Tuning a minibinder against a bacterial N-acetyltransferase domain

A tyrosine on a strand of the target, flanked by phenylalanine and leucine, offered a hydrogen-bonding hydroxyl in otherwise greasy surroundings. The target was a bacterial N-acetyltransferase domain-containing protein, and the binder was a 78-residue miniprotein. All structures and outcomes here were computed, and none was measured.

Target: MNIILETKRTYLRELTVADAKSFYDLNLDEEVIKFTGDVAFASINHAKEFLENYDHYQKYGIGRWAVIHKESQEFLGWCGIKFTPKNNEYDIGFRFFKKYWNKGFATETAKACVDYGLKTLELPKIVGRAMKANKASIKVLEKIGLQYEHDFDFDGNVGVIYSTKKIC

Starting binder: DIKEELLEILKEIDPEFYEEVKDAENITPAHLFLHLLQYAYKYPESEEEREKAIEKLTKFAEKHGRSFRYEGGKVIIR

The predicted pose of the binder on its target:
């Protein structure tokens, strides 16, 4: 098992096809995916196919990481940094089962990922994108130290971009 | 230029990734080096390709006063 990051209560590792059931269940909950623009997987096998084809680790050495609770070994969700070369952009993203909301897991893990990007990868900037209506996600972005930059069009909805502050 | 050195290594080891990132201003030497090491240990189709990639990265690291090892599925850089 390759641990990417460790926090007080969790560790982060690469998603694998063994996570297919958990990954399916996570994305089945309409409240979890409400502001994502995603649709639920049609089956556990479709979630498995998605995980088999997830090549961000191979291509860029980073990506969405499984968040595992240390004491229970439960899969809590995912968190990680995505690189989009065409946009010259690194972005922080996270998604957790509803039963783990409001327990600080998103903030704890997203902060660790941002610190990894800034300190280990020495990245000049990390952004966070969310629909403006997604107040919970925006609160996490603020708590991990990102600051509002501007609005953008999120597939016909008002979106916001937050980013790491650069001292120049 | 350290970034250009790493991009030249990337061009030889993973030309598809090179074409995606060659003009990306925000990718860093630290990200490139870590990624190249992780790639070289996990993804080459043959032992020969892996050994060539590791050799190039070892020479780069020695030139710049760095070292690395692969332990428990993880790259560690010094």
């Amino acid at each position: 098992m390759n641990i990417i990051l460790e926090t007080k209560r969790t560790y982060l590792r690469e998603l694998t096809v063994a996570d297919a059931k958990s990954f399916y269940d996570l994305n089945l909950d309409e409240e979890v995916i409400k502001f994502t623009g995603d649709v639920a997987f049609a089956s556990i096998n479709h979630a498995k196919e998605f995980l088999e084809n997830y090549d961000h680790y191979q291509k860029y050495g980073i990506g969405r990481w499984a968040v595992i609770h240390k004491e229970s070994q439960e899969f809590l969700g995912w968190c990680g940094i995505k690189f989009t070369p065409k946009n010259n952009e690194y972005d922080i993203g996270f998604r957790f089962f509803k039963k783990y909301w409001n327990k600080g897991f998103a903030t704890e893990t997203a902060k660790a990922c941002v610190d990894y990007g800034l300190k280990t990868l020495e990245l000049p900037k990390i952004v966070g994108r969310a629909m403006k209506a997604n107040k919970a996600s925006i609160k996490v972005l603020e708590k991990i130290g990102l600051q509002y930059e501007h609005d953008f069009d999120f597939d016909g909805n008002v979106g916001v971009i937050y980013s790491t502050k650069k001292i120049c | 230029d350290i970034k250009e050195e790493l991009l030249e290594i990337l061009k030889e080891i993973d030309p598809e990734f090179y074409e995606e990132v060659k003009d990306a201003e925000n990718i860093t030497p630290a990200h490139l080096f870590l990624h190249l090491l992780q790639y070289a240990y996990k993804y080459p189709e043959s032992e020969e390709e892996r050994e060539k990639a590791i050799e190039k990265l070892t020479k780069f690291a020695e030139k710049h006063g760095r070292s690395f090892r692969y332990e428990g599925g993880k790259v560690i850089i010094r």

That tyrosine was target Tyr90, and it met His31 on the binder's third helix. Each variant was made from, and compared with, the parent sequence, meaning the best design so far.

1. Once p.His31Phe was made, the predicted interaction was severely undermined. Binder His31 had hydrogen-bonded to target Tyr90 and the Tyr60 backbone while resting against Tyr90 and Leu121. The variant could not be placed reliably on the target, plausibly because a phenyl ring cannot make those bonds.

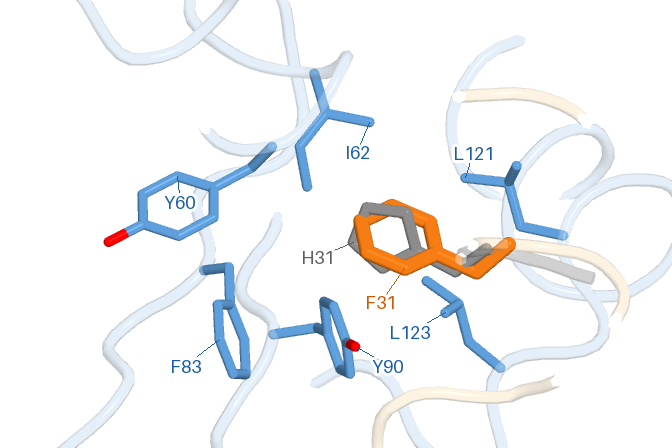
p.His31Phe beside target Tyr60, Tyr90 and Leu121, with the old side chain gray, the new one orange and the target's residues blue. These views use one predicted model apiece and draw its polar contacts as dashes; only those that persist from model to model count as bonds in the text.

2. Given p.Glu25Lys/p.Thr28Ser, the model expected greatly diminished binding. In the binder's loop, the Glu25 backbone had bonded to target Asn88, while Thr28 bonded to the Leu121 backbone and touched Leu123. No trustworthy arrangement emerged, so the charge reversal and the lost methyl group both remained suspects.

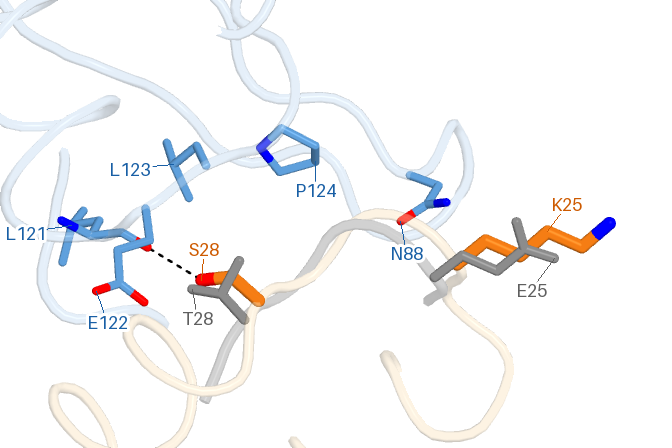
p.Glu25Lys/p.Thr28Ser near target Asn88, Leu121 and Leu123.

3. The way I saw it, p.Tyr43Thr was a large predicted loss. Binder Tyr43, in a loop after helix 3, had leaned on target Gln58, whereas threonine made no lasting contact, probably for lack of reach. Binder His35 also lost its hold on target Gly61, although His31 gained contact with target Phe83.

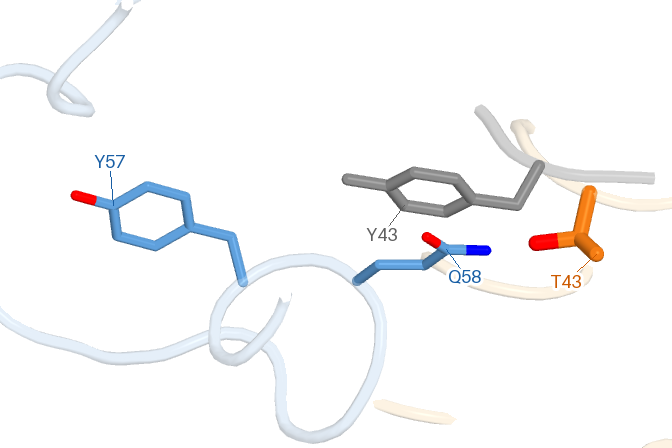
p.Tyr43Thr beside target Tyr57 and Gln58.

4. For the binder, p.Gly73Asn meant essentially unchanged predicted binding. A backbone hydrogen bond from this loop to target Asn2 gave way to packing against the same residue, and binder His35 and Gln38 lost contacts with target Gly61. Glycine seemed dispensable, but the parent sequence stayed.

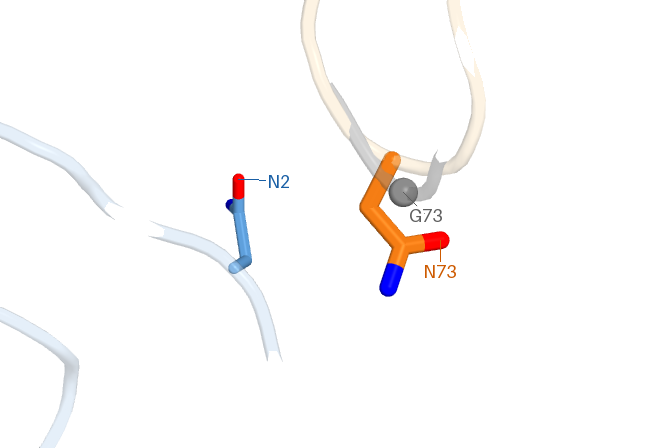
p.Gly73Asn beside target Asn2.

5. Modeling suggested that, upon p.His31Ser, the binder lost much of its affinity. No dependable complex was found. Serine can hydrogen-bond, but it was presumably too short to bridge target Tyr60 and Tyr90. Alongside variant 1, this suggested a need for both size and polarity.

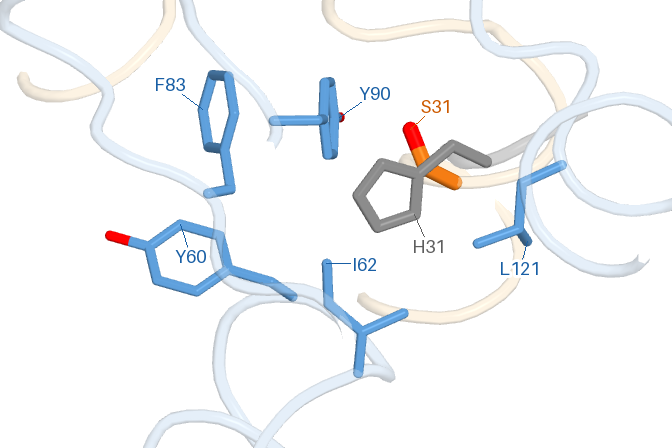
p.His31Ser among target Tyr60, Phe83 and Tyr90.

6. Once p.Ala24Gln was made, the modeled interaction was weakened. Binder loop residue Ala24 had only grazed target Phe83, Pro85 and Asn88. Glutamine bonded to the Pro85 backbone and lay against Asn88, but neighboring contacts shifted: binder Glu20 lost its salt bridge to target Lys59, and binder Val21 left Pro85. The new bond may not have repaid the cost of taking a polar group out of water.

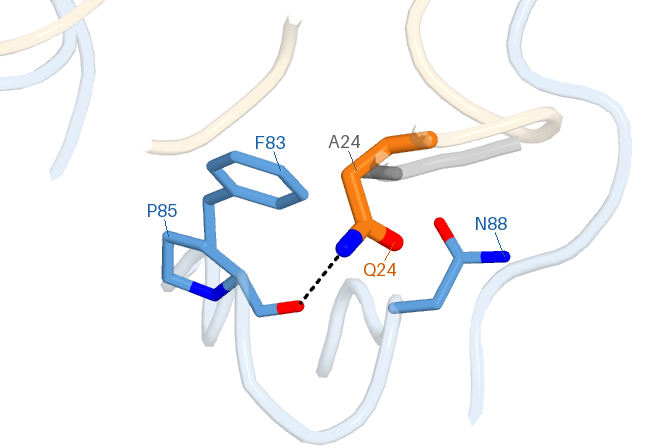
p.Ala24Gln beside target Phe83, Pro85 and Asn88.

7. Given p.Ala24His/p.Pro44Ala, the model expected diminished binding. Binder His24 bonded to the target Pro85 backbone and touched Pro85 and Asn88, while binder Glu25 lost its bond to Asn88. Position 44 had no stable contact before or after. The result echoed glutamine, though removing the proline could have contributed.

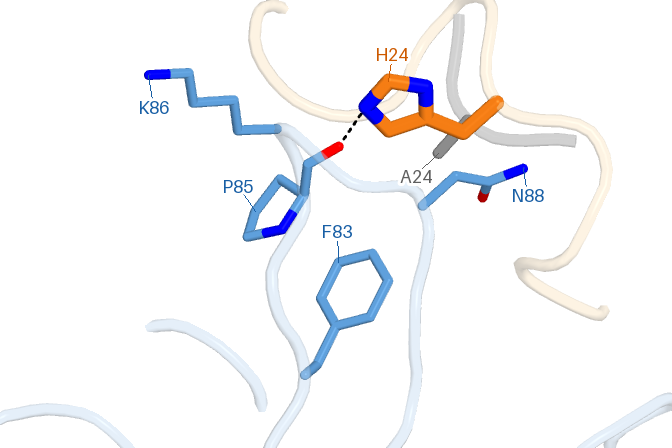
p.Ala24His beside target Phe83, Pro85 and Asn88.

8. To my eye, p.Tyr43Thr/p.Gly73Asp was a heavy loss for predicted binding. Binder position 43 again let go of target Gln58, and Asp73 traded the backbone bond to target Asn2 for packing. Binder His35 and Gln38 lost contacts with target Gly61. Since p.Tyr43Thr had been very damaging alone, it was the likelier cause.

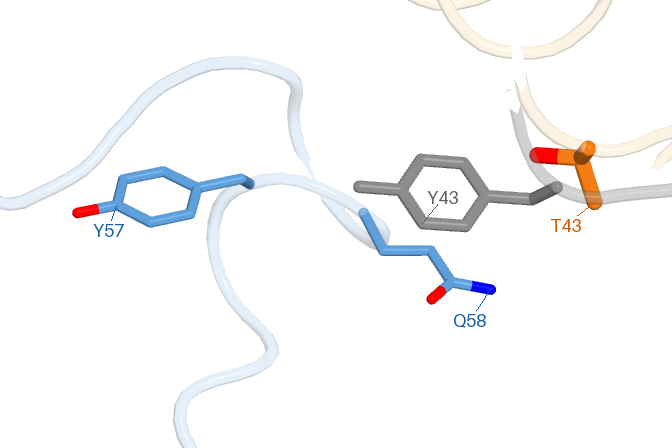
p.Tyr43Thr near target Tyr57 and Gln58.

9. With p.Phe17Tyr, the binder was predicted to bind much as before. Phe17, on its second helix, had rested against target Lys59 and Tyr60, and tyrosine kept only the Lys59 contact. The added hydroxyl found no partner on the target, and the change was not kept.

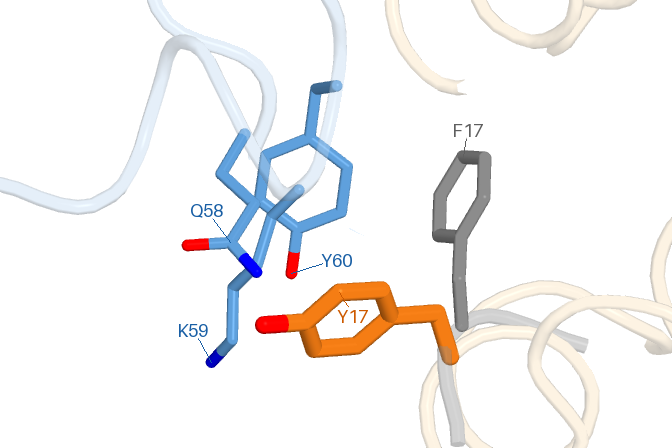
p.Phe17Tyr beside target Lys59 and Tyr60.

10. Modeling suggested that, upon p.Ile27Val/p.Lys74Asn, the binder gained affinity. Its loop residue Val27 retained isoleucine's contact with target Phe83. On its second strand, Lys74 had merely brushed the target's N-terminus, whereas Asn74 hydrogen-bonded to the Ile3 backbone. Binder Val21 moved from target Pro85 to Phe83, and binder Glu20 exchanged its Lys59 salt bridge for packing on target Tyr60 and Pro85. Neither change was tested alone, and both entered the parent sequence.

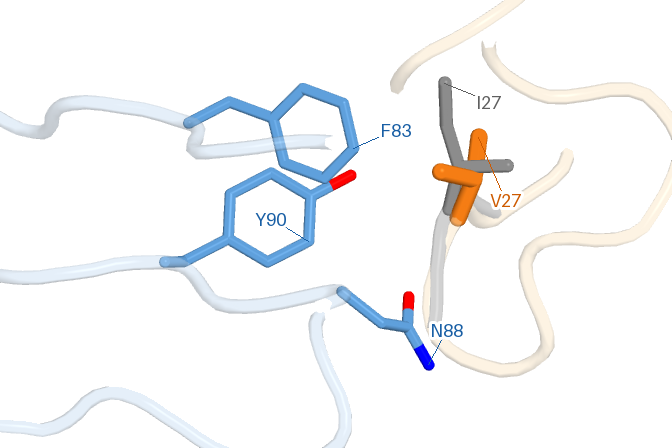
p.Ile27Val beside target Phe83, Asn88 and Tyr90.

11. Once p.Ala24Leu was made, the predicted interaction was strengthened, and the change was carried forward. Alanine had scarcely reached target Asn88, while leucine settled against both Pro85 and Asn88. Nonpolar bulk seemed to suit the proline ring better than glutamine or histidine had, although those were tried on an earlier parent sequence.

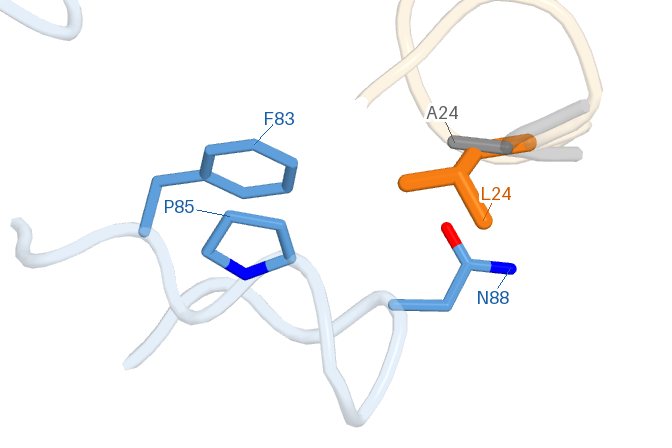
p.Ala24Leu beside target Pro85 and Asn88.

12. Given p.His31Phe on this parent sequence, the model expected sharply diminished binding. This time the ring could be placed, among target Tyr60, Ile62, Phe83, Tyr90 and Leu123. However, histidine's bonds to Tyr60 and Tyr90 were gone, and binder Phe17 and Val21 slipped off Phe83. Broader hydrophobic contact apparently could not compensate for leaving polar partners unsatisfied.

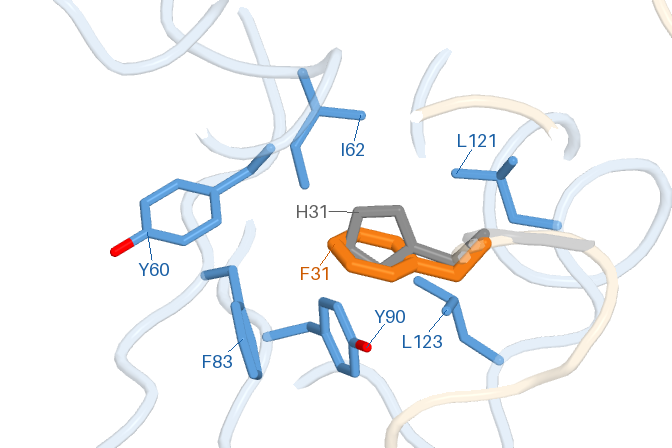
p.His31Phe among target Tyr60, Ile62, Phe83, Tyr90 and Leu123.

13. As I read it, p.Ala30Leu/p.Gln38Leu was a predicted loss. On the binder's third helix, Leu30 touched target Leu121 and Glu122 just as alanine had. Leu38 stayed against target Gly61 but could not make glutamine's bond to its backbone, and binder Ile77 left target Thr120. Either the missing bond or crowding at position 30 might have been responsible.

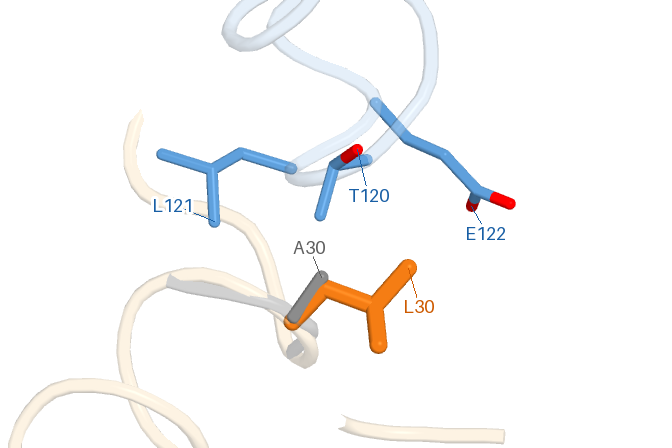
p.Ala30Leu beside target Thr120, Leu121 and Glu122.

14. For the binder, p.Lys42Thr meant far worse predicted binding. Lys42, at the end of helix 3, had formed a salt bridge with target Glu14, which short, neutral threonine could not replace. Binder Gln38 and His35 also lost contacts with target Gly61 and Tyr60, respectively, suggesting that the charge pair steadied this helix on the target.

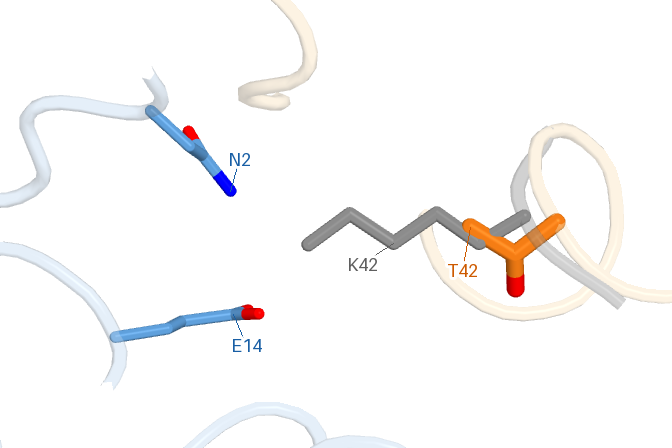
p.Lys42Thr near target Asn2 and Glu14.

15. Modeling suggested that, upon p.Ile2Glu/p.Ile76Tyr, the binder gained affinity, and both changes were adopted. Ile76, on its second strand, had lacked a steady partner, but the longer, polar tyrosine hydrogen-bonded to the target Ile3 backbone. Binder position 2, in helix 1, made no lasting contact either way. The new bond was the more visible explanation, though an indirect effect of Glu2 was not excluded.

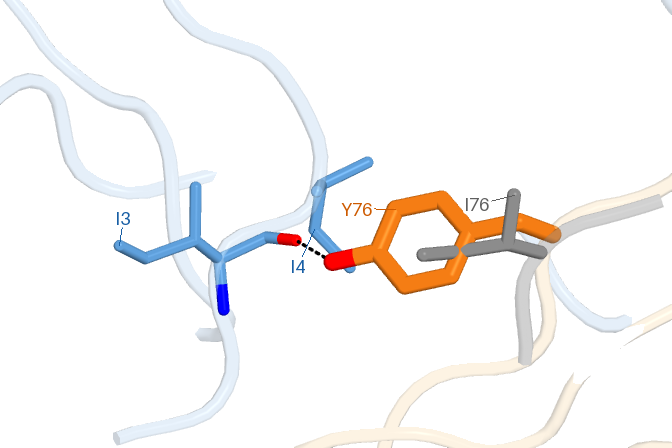
p.Ile76Tyr beside target Ile3 and Ile4.

16. Once p.Leu34Lys/p.His35Trp was made, the computed interaction was badly undermined. On binder helix 3, Lys34 kept leucine's contact with target Leu121 and added Tyr116. Trp35 kept histidine's packing on target Lys59 and Tyr60 and bonded to the Gln58 and Lys59 backbones. Meanwhile, binder Glu20 lost Tyr60 and binder Phe17 lost target Phe83. A charge against a greasy patch, an oversized ring, or both could have outweighed the added contacts.

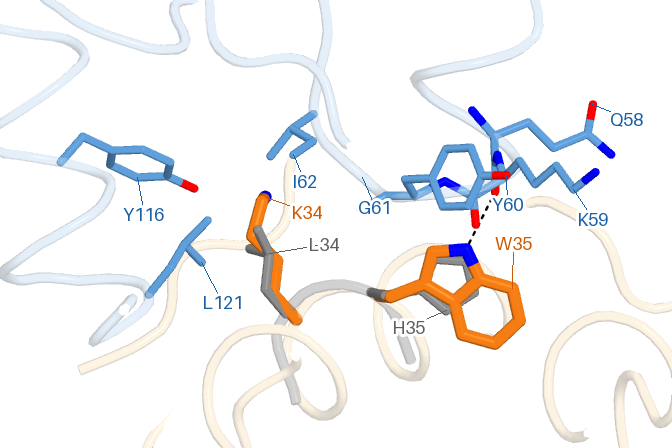
p.Leu34Lys/p.His35Trp near target Gln58, Lys59, Tyr60, Tyr116 and Leu121.

17. Given p.Gly72Arg, the model expected essentially unaltered binding. This binder loop position only skimmed target Met1 and Asn2 with either residue, so the arginine probably faced mostly solvent. It was not retained.

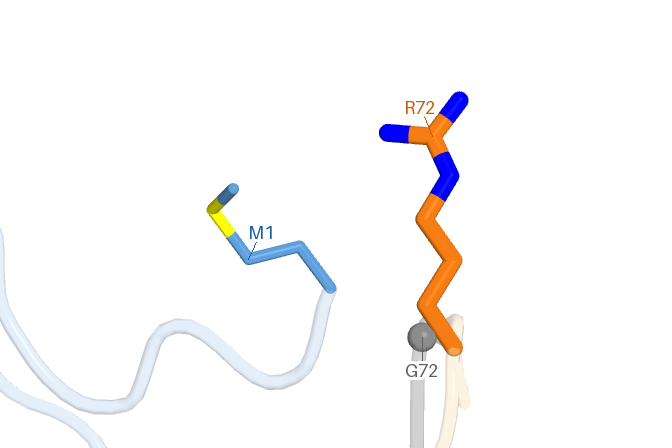
p.Gly72Arg near target Met1.

18. In my view, p.Phe17Val was a non-event for predicted binding, and the parent sequence stood. Binder Phe17 had touched target Tyr60 and Phe83, whereas valine touched Lys59 and Tyr60, and binder Glu20 regained its salt bridge to Lys59. Together with the tyrosine variant, this suggested a forgiving position.

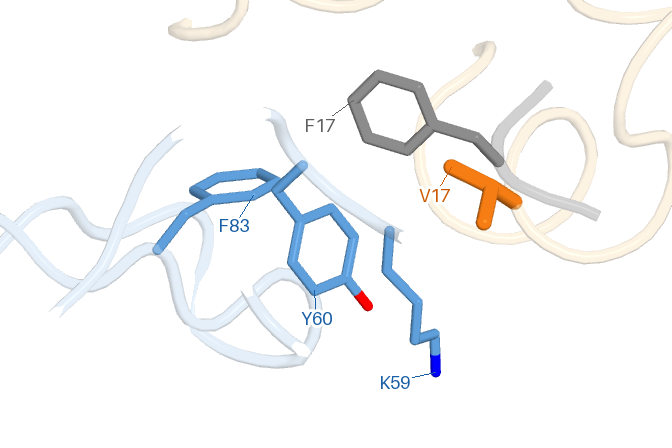
p.Phe17Val beside target Lys59, Tyr60 and Phe83.

The best design was variant 15, which carried p.Ile2Glu/p.Ala24Leu/p.Ile27Val/p.Lys74Asn/p.Ile76Tyr. It was predicted to bind far better than the starting design, with a confidently modeled interface.

Final binder: DEKEELLEILKEIDPEFYEEVKDLENVTPAHLFLHLLQYAYKYPESEEEREKAIEKLTKFAEKHGRSFRYEGGNVYIR

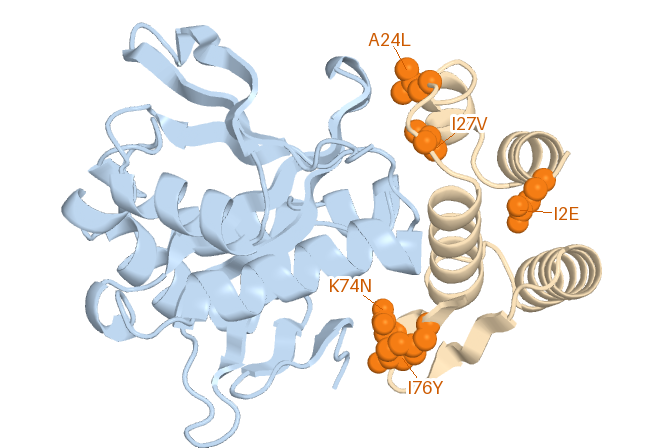
The whole final complex, with the target pale blue, the binder pale orange and side chains that differ from the start as orange spheres.

So what did this target want? The predictions favored keeping binder His31 as a polar ring bridging target Tyr90 and the Tyr60 backbone, Lys42 as a positive partner for target Glu14, and Tyr43 as a large side chain against target Gln58. They also favored leucine at binder position 24, over target Pro85. With credit shared among paired changes, they supported Val27 against target Phe83 and polar Asn74 and Tyr76 along the target's N-terminus, where Tyr76 bonded to the backbone.

Binder Glu25, Thr28, Ala30, Leu34, His35 and Gln38 looked safest left alone, although they were only changed in pairs. Positions 17, 72 and 73 tolerated the single changes tried. The predictions argued against phenylalanine or serine at 31, short replacements at 42 and 43, and polar bulk at 24, and they showed that added contacts alone were no assurance of a better design.